The target is the halobacterial output domain-containing protein from Halobacteriales, here possibly a single domain of it.

Target sequence: MGGETLRRAGIRLEEASETVENGLISKRLARLADQCRSLADRDPDADQLARLETTIRSASRRLDGDVAVTVRRAGQDVVVYRDQRE

Starting antibody Fv, numbered sequentially along each chain: VH: QVQLVQSGAEVRKPGASVTVSCKTSGYTFTDHGIVWVRQAPGQGLEWMGVINPNSGDSYFAQKFKGRVTLTRDTSTSTVFMELSSLRSDDTAIYYCARATKYSDSSYNFRTFRFWGQGTLVTVSS VL: DIVMTQSPLSLPVTPGEAASISCRSSQSLVLSNGNIFLDWYLQKPGQSPQLLIYLVSDRKTGVPHRFSGSGSGTEFTLKISRVEAEDVGVYYCMQSTSTITFGQGTKVEIK

This is the structural model for those sequences.
Amino acid sequence: MGGETLRRAGIRLEEASETVENGLISKRLARLADQCRSLADRDPDADQLARLETTIRSASRRLDGDVAVTVRRAGQDVVVYRDQRE
Amino acid sequence: QVQLVQSGAEVRKPGASVTVSCKTSGYTFTDHGIVWVRQAPGQGLEWMGVINPNSGDSYFAQKFKGRVTLTRDTSTSTVFMELSSLRSDDTAIYYCARATKYSDSSYNFRTFRFWGQGTLVTVSS
Amino acid sequence: DIVMTQSPLSLPVTPGEAASISCRSSQSLVLSNGNIFLDWYLQKPGQSPQLLIYLVSDRKTGVPHRFSGSGSGTEFTLKISRVEAEDVGVYYCMQSTSTITFGQGTKVEIK
């Protein structure tokens, strides 16, 4: 099964990273986007996906408005991907 | 700040070639595909092709194969679009745009968040 | 190539009214696991195109909530719940499944 659902999360996290003004938050979101894209290529295990989901949700709690919605949607994409694999 | 700044307007005669440049800044040049889109006067948007600046690989719409060449210079973070054998119906505004970051196993070019300002190319006798 | 067909091509609206723009693809845009890469762009007079909606329904940050996208399969819709003067321009749908094709554009103007 292709990794398009994780690549979708990567697109959302990249949008968020390019929107936020705080440079540290921006870099964290960009790294999470990269992680989604990398794992889409590598058939990640359940622990990798759980940590990714938790980290994305944690990042979303520090955000407001539309950007927080975007990051939460990326977290949901990781949940969907994991469910597709189980 | 991500920016795409294109070269200035060009005038050419039919049969000639033209090169439009797209200089990028504010991000890692080799991480994102650059697409080229044109718009003839009074008409809609038309995709021409895309370059992967890391590998130099290019992909083209069927209509433009054989006439468009895309190249890049990583030292200046610049992409070049050359259109050859110009005809009057190549008169258009030419845009570059940046796609989302691609992954190693997927070279699909999606979601054009940042656009150049456009370059008018006029082909007339 | 996947052909994208927009309707209407011209859409005069009164400020405060809703607007709806249709985009139909010549084949299903649904990829594995239900993923769809369908965008909407706005080109305001004299400007470069700008992204409004990606992934069918996701607003780019900063795009007003009066804009919404929906659809699946071959049929997609952009709605503007209450058109404002600043919304004039040409709206394009675009698919990016493997190739890239734009719809013809829908010109929204104030009447």
């Amino acid at each position: 099964m292709g990794g398009e659902t994780l690549r979708r999360a990567g697109i959302r996290l990249e949008e968020a990273s390019e929107t936020v003004e705080n440079g540290l938050i921006s870099k964290r979101l960009a790294r999470l986007a990269d992680q989604c894209r990398s794992l889409a290529d590598r058939d990640p295990d359940a622990d990798q996906l759980a940590r990714l989901e938790t980290t994305i949700r944690s990042a979303s709690r520090r955000l407001d408005g539309d950007v927080a919605v975007t990051v939460r949607r990326a977290g949901q994409d990781v949940v969907v991907y994991r469910d597709q694999r189980e | 700040q991500v920016q795409l700044v294109q070269s200035g307007a060009e005038v050419r005669k039919p049969g000639a070639s033209v090169t439009v440049s797209c200089k990028t800044s504010g991000y890692t040049f080799t991480d994102h595909g650059i697409v080229w889109v044109r718009q003839a006067p009074g008409q809609g948007l038309e995709w021409m092709g895309v370059i992967n600046p890391n590998s130099g690989d290019s992909y083209f719409a069927q209509k433009f194969k054989g006439r468009v060449t895309l190249t890049r210079d990583t030292s200046t973070s610049t992409v070049f679009m050359e259109l050859s054998s110009l005809r009057s119906d190549d008169t258009a505004i030419y845009y570059c745009a940046r796609a989302t970051k691609y992954s190693d196993s997927s070279y699909n070019f999606r979601t054009f968040r940042f656009w150049g300002q456009g370059t008018l190319v006029t082909v007339s006798s | 190539d996947i052909v994208m067909t927009q309707s209407p091509l011209s859409l005069p609206v009164t400020p405060g009214e809703a607007a709806s723009i249709s985009c139909r693809s010549s084949q299903s845009l649904v990829l594995s696991n239900g993923n769809i890469f369908l965008d909407w762009y706005l080109q305001k007079p004299g400007q470069s195109p700008q992204l409004l909606i990606y992934l069918v329904s996701d607003r780019k940050t900063g795009v007003p909530h009066r804009f919404s996208g929906s659809g699946s399969g071959t049929e997609f819709t952009l709605k503007i719940s209450r058109v404002e003067a600043e919304d004039v321009g040409v709206y394009y749908c675009m698919q990016s499944t493997s190739t890239i094709t734009f719809g013809q554009g829908t010109k929204v103007e104030i009447k």

Every structure and every binding outcome described here was computed, and nothing was measured in the laboratory.

The first variant joined heavy Y102F + S103T + S106Y to light Y54R, and its predicted effect was strongly negative, so the starting design remained the running best. In the third heavy-chain CDR (CDR-H3), S103 had hydrogen-bonded to target R7 and S106 had packed against it. T103 instead packed against target R37, while Y106 and F102 found no steady partner. Light Y54, a framework residue beside CDR-L2, had packed on target I11 and E15; R54 kept I11 and formed a salt bridge with E15. Losing the contacts to R7 may have contributed, but the contacts do not fully explain so large a drop.

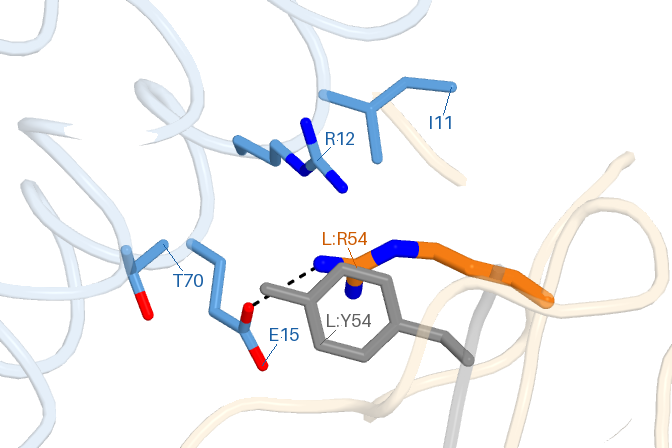
Close-up of light Y54R, with the old side chain in gray, the new one in orange and target residues I11, R12, E15 and T70 in blue. Each close-up shows one of several predicted models, with close polar atoms joined by dashes; the text follows the consensus of the predictions, so the two can differ.

Heavy R98Y + S103G + D104N with light N33D came next, again with a strongly negative predicted effect, and was not carried forward. R98, in CDR-H3, had formed salt bridges with target E14 and E18; Y98 only grazed them. G103 lost the hydrogen bond to R7, whereas N104 hydrogen-bonded to D41. In CDR-L1, N33 had contacted target Q84, and D33 turned to E4 and the backbone of T5. A plausible reason is the loss of positive charge at position 98, since an uncharged tyrosine cannot form salt bridges with two glutamates.

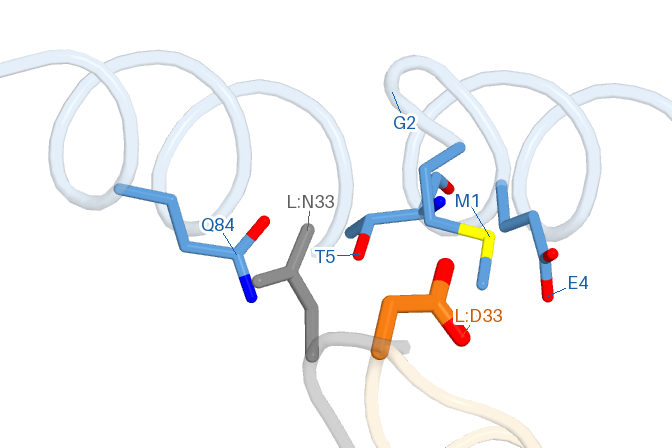
Close-up of light N33D, with target residues M1, G2, E4, T5 and Q84.

The predicted effect of heavy S103T + N108G was also strongly negative, and the running best was unchanged. T103 exchanged the serine's hydrogen bond with target R7 for one with D41, and packed on R37. N108, elsewhere in CDR-H3, had made only slight contact with target E4, and G108 made none that lasted. Nearby, T100 no longer packed on E14, nor F114 on E18. These losses fit a weaker interface, but which mutation caused them cannot be told.

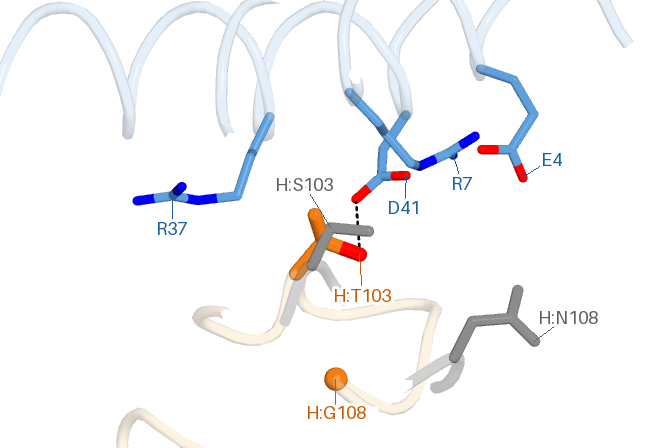
Close-up of heavy S103T and N108G, with target residues E4, R7, R37 and D41.

Heavy T111Y + light L55M had a strongly negative predicted effect and was set aside. T111, in CDR-H3, had lain lightly against target I11, and Y111 packed on it more fully. L55, in CDR-L2, had packed on target R8 and R12, but M55 held neither steadily. The whole binder shifted on the target, and T100 lost its packing on I11 and E14. The much bulkier tyrosine may have helped push the binder out of place, though the two mutations were not separated.

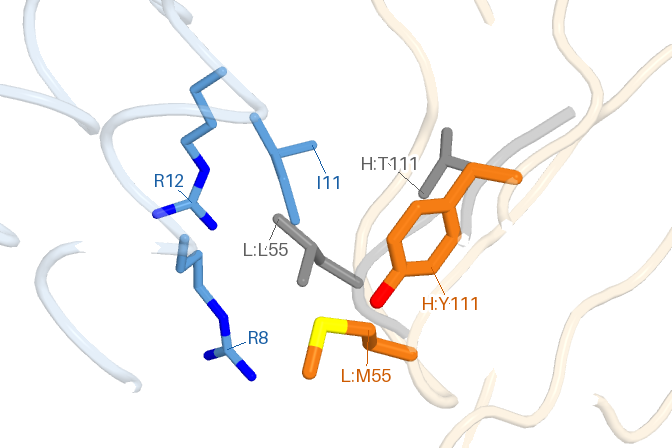
Close-up of heavy T111Y and light L55M, with target residues R8, I11 and R12.

In the next variant, heavy R98Q + R113S + F114I and light F37Y were changed together, and the predicted effect was strongly negative. The starting design was kept. There, R98 and R113 formed salt bridges with the target's acidic residues E14, E15 and E18, F114 packed on E18, and light F37, in CDR-L1, packed on I11. The variant had no reliably predicted placement, so its new contacts cannot be read. Removing two positive charges facing three glutamates is a likely contributor.

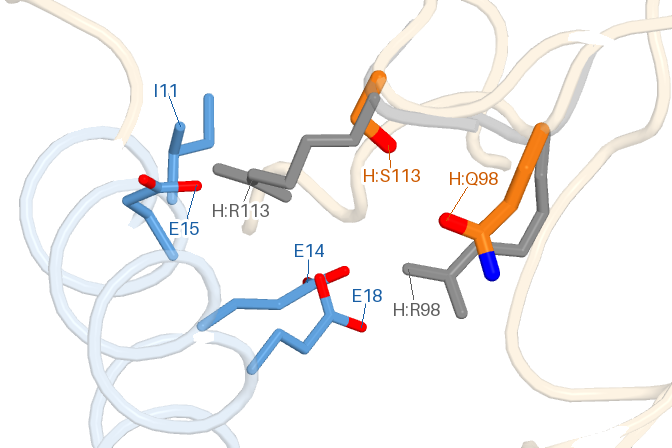
Close-up of heavy R98Q and R113S, the variant laid onto the earlier design's pose, with target residues I11, E14, E15 and E18.

Heavy K101N + S105K also had a strongly negative predicted effect, leaving the running best in place. K101, in CDR-H3, had formed a salt bridge with target D34, bonded to E14 through its backbone and packed on R37. N101 kept only the packing on R37. S105 had hydrogen-bonded to R7 and D41, while K105 packed on D41. The likeliest weakness was at position 101, where neutral asparagine could not replace lysine's salt bridge, but the pair was not tested apart.

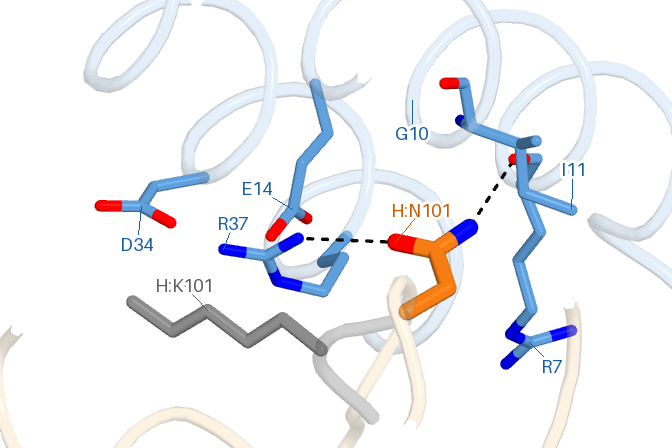
Close-up of heavy K101N, with target residues R7, G10, I11, E14, D34 and R37.

Heavy H32Y + light Y54F had a strongly negative predicted effect and was not adopted. H32, in CDR-H1, had only brushed target E14 and E18, and Y54 had packed on I11 and E15. Phenylalanine differs from tyrosine only in lacking the hydroxyl group, so that exchange looks mild. The binder's placement could not be predicted reliably, however, and the contacts offer no explanation for the result.

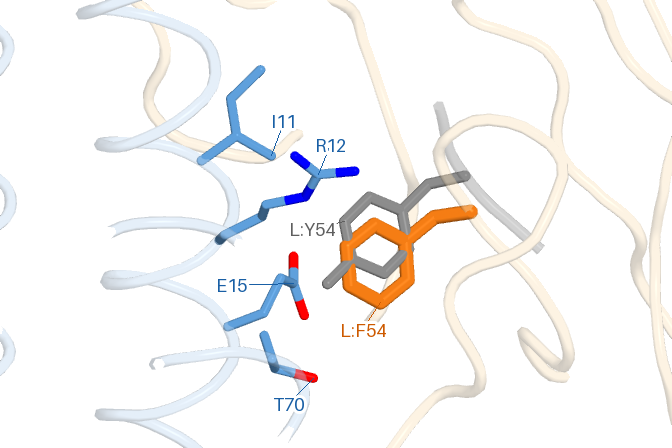
Close-up of light Y54F, with target residues I11, R12, E15 and T70.

With heavy T100V + light N33E the predicted effect was positive, and this variant became the running best. V100 packed on target I11 and E14 just as T100 had. The larger change was in CDR-L1: N33 had touched only Q84, whereas the E33 side chain hydrogen-bonded to T5 and to the backbone of G3, E4 and T5, and packed on G2, G3 and E4. Heavy S103 and S105 lost their hydrogen bonds to R7. The new contacts at the target's N-terminus probably outweighed those losses, with valine's share unresolved.

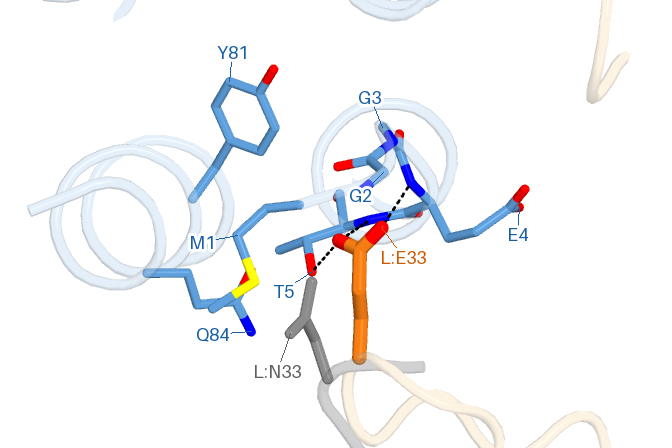
Close-up of light N33E, with target residues M1, G2, G3, E4, T5, Y81 and Q84.

Heavy H32Y + V100A + K101F + D104N, built on that design, had a strongly negative predicted effect and was rejected. Y32 packed on target E14, and F101 packed on R7, G10, I11 and R37, so contact was not simply lost. But F101 gave up the salt bridge with D34, A100 barely reached I11 and E14, and N104 had no steady partner. The missing charge at position 101 and the smaller side chain at position 100 may both have counted.

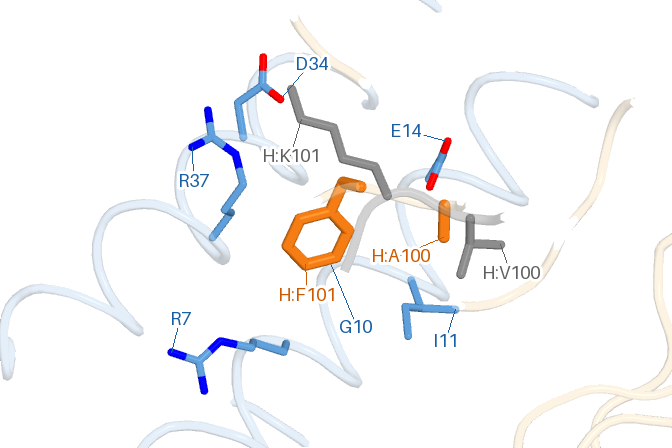
Close-up of heavy V100A and K101F, with target residues R7, G10, I11, E14, D34 and R37.

Heavy Y102F + light F37M + Y54W + D58V had a strongly negative predicted effect, and the running best stood. F102 packed on target R7 and I11 as Y102 had. M37 lost its hold on I11, while W54 kept I11 but traded E15 for R8 and R12. D58, in CDR-L2, had formed salt bridges with target R12 and R73, and V58 only skimmed R8 and R12. Valine carries no charge to pair with those arginines, which is a probable part of the loss.

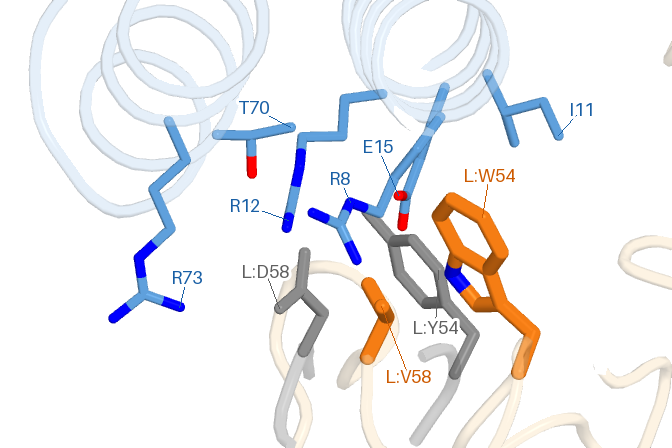
Close-up of light Y54W and D58V, with target residues R8, I11, R12, E15, T70 and R73.

Heavy R113Q + F114Q with light N35D + S57R was another variant whose predicted effect was strongly negative, and it was dropped. In the running best, R113 formed salt bridges with target E15 and E18, F114 packed on E18, N35 contacted E4 and R8 from CDR-L1, and S57 lay loosely beside R73. The variant's placement was too uncertain for its contacts to be described. Losing R113's positive charge opposite the glutamates probably hurt, though three other mutations came with it.

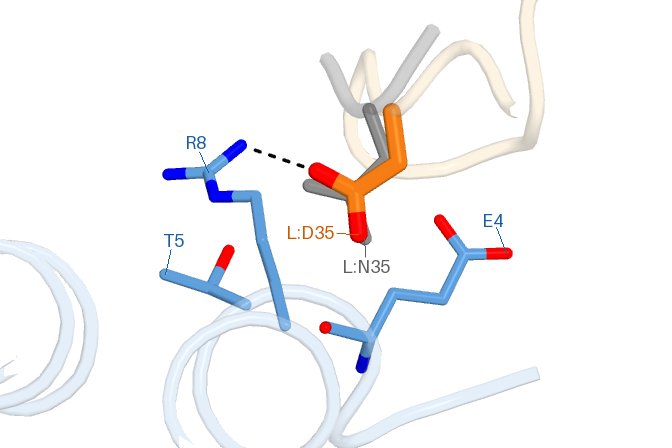
Close-up of light N35D, with target residues E4, T5 and R8.

Light E33D + K60R had a plainly negative predicted effect, so E33 and K60 were retained. D33 still hydrogen-bonded to the backbone of target E4 and packed on that residue, but it lost its contacts with G2, G3 and T5. In CDR-L2, R60 touched E15 as faintly as K60 had. Aspartate has the same charge as glutamate but is shorter, so reduced reach is the likelier explanation.

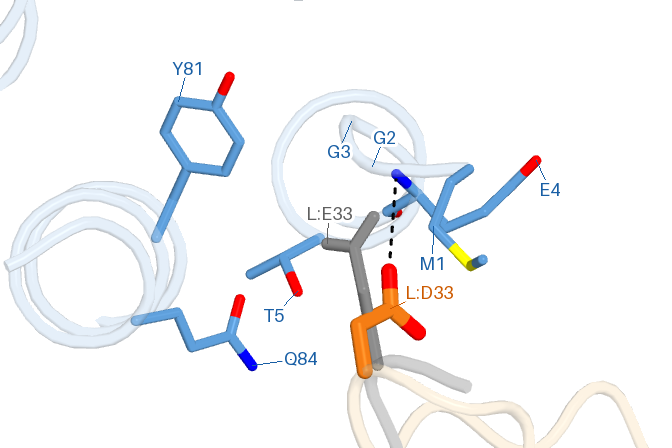
Close-up of light E33D, with target residues M1, G2, G3, E4, T5, Y81 and Q84.

For heavy S103T + S105K with light N35T + K60R, the predicted effect was positive, and all four mutations entered the running best. T103 hydrogen-bonded to target R7 and D41 and packed on R37, where S103 had made only weak contact. The K105 side chain hydrogen-bonded to the backbone of D41 and packed on that residue. T35 kept the bond to R8 but lost E4, and R60 still scarcely touched E15. The stronger contacts around D41 are a plausible source of the gain, which cannot be assigned to one mutation.

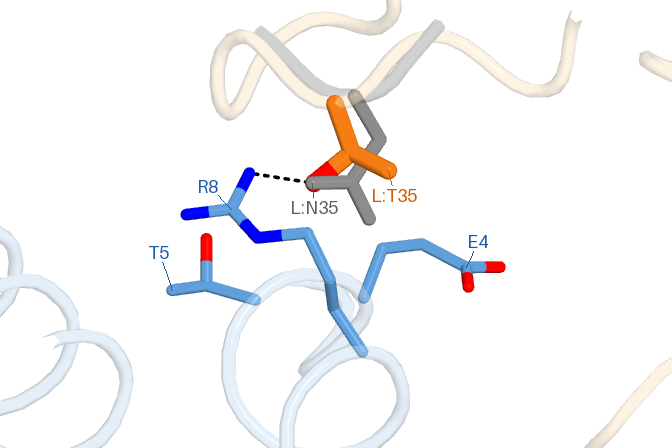
Close-up of light N35T, with target residues E4, T5 and R8.

Heavy F114Y + light S57A had a neutral predicted effect and was not carried forward. F114 had packed on target E18, and Y114 hydrogen-bonded to it instead. A57 stayed as loosely placed near R73 as S57 had been. One kind of contact with E18 seems to have replaced another at little net cost.

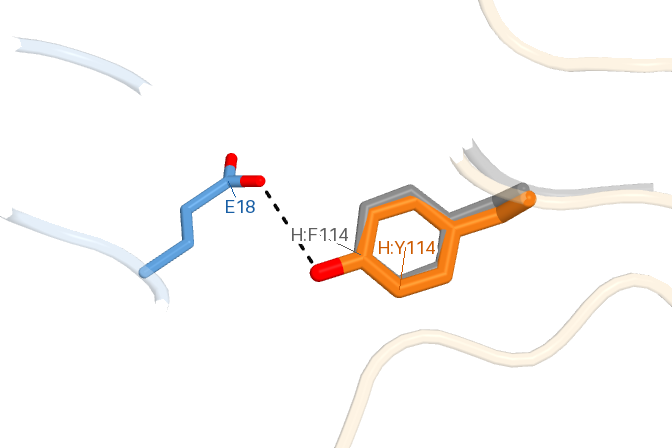
Close-up of heavy F114Y, with target residue E18.

Heavy K101N + S106D with light T35V + R60Y had a strongly negative predicted effect, and the running best was retained. The binder settled in a different place on the target: N101 hydrogen-bonded to Q76, V35 packed on R72, Y60 packed on V80 and Q84, and D106 had no steady contact. The salt bridge from K101 to D34 was gone, as was T35's bond to R8. Loss of the lysine's charge may have helped release the original placement, but four mutations changed at once.

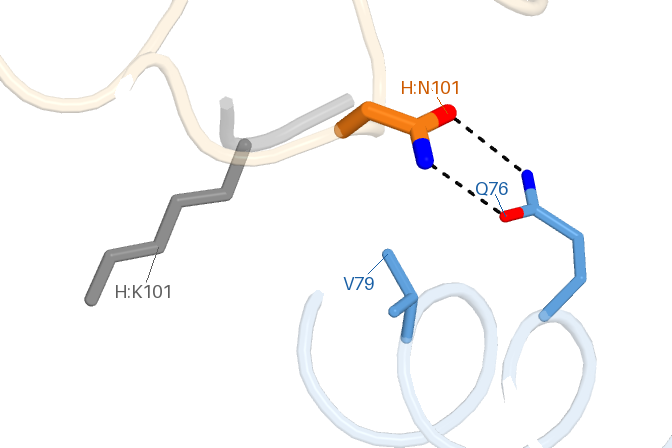
Close-up of heavy K101N, the old binder laid onto the new pose, with target residues Q76 and V79.

The overall best design carried heavy T100V + S103T + S105K and light N33E + N35T + K60R, and its predicted improvement over the starting design was large.

Best design: VH: QVQLVQSGAEVRKPGASVTVSCKTSGYTFTDHGIVWVRQAPGQGLEWMGVINPNSGDSYFAQKFKGRVTLTRDTSTSTVFMELSSLRSDDTAIYYCARAVKYTDKSYNFRTFRFWGQGTLVTVSS VL: DIVMTQSPLSLPVTPGEAASISCRSSQSLVLSEGTIFLDWYLQKPGQSPQLLIYLVSDRRTGVPHRFSGSGSGTEFTLKISRVEAEDVGVYYCMQSTSTITFGQGTKVEIK

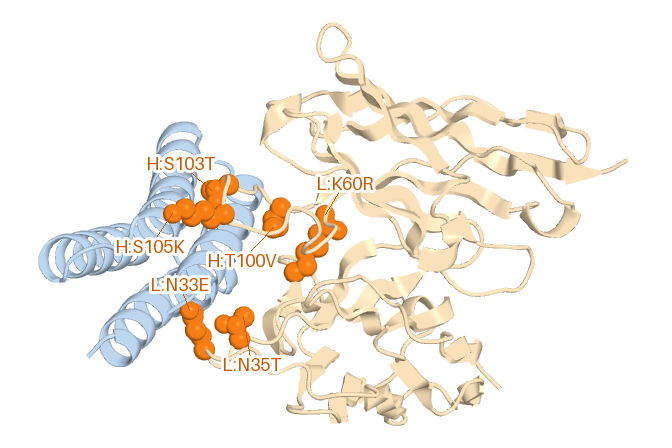
The whole complex, with the target in pale blue, the binder in pale orange and the side chains that differ from the start as orange spheres.

The predictions favor a binder whose charges complement the target's. Heavy R98 and R113 face the acidic residues E14, E15 and E18, and K101 faces D34. Every variant that replaced one of these with an uncharged residue had a strongly negative predicted effect, though always alongside other mutations. Light D58 plays the opposite part, pairing with target R12 and R73, and its one replacement, by valine, also came in a strongly negative variant.

The clearest lesson about length concerns light position 33. Glutamate there reaches the target's N-terminal residues, and shortening it to aspartate was unfavorable beside a mutation that barely altered its own contact. Heavy position 100 calls for a side chain large enough to pack on I11 and E14; threonine and valine both did so, and alanine fell short. Light F37 and Y54 also cover I11, and all their substitutes appeared in strongly negative variants, so keeping them is the cautious choice.

Around target R7, R37 and D41, heavy T103 and K105 are favored in the best design, yet both had appeared earlier in strongly negative variants, so their value seems to depend on what surrounds them. Heavy position 114 tolerates phenylalanine or tyrosine against E18. What the predictions most advise against is giving up a salt bridge for new packing alone, or adding bulk that may shift the binder, as heavy T111Y perhaps did.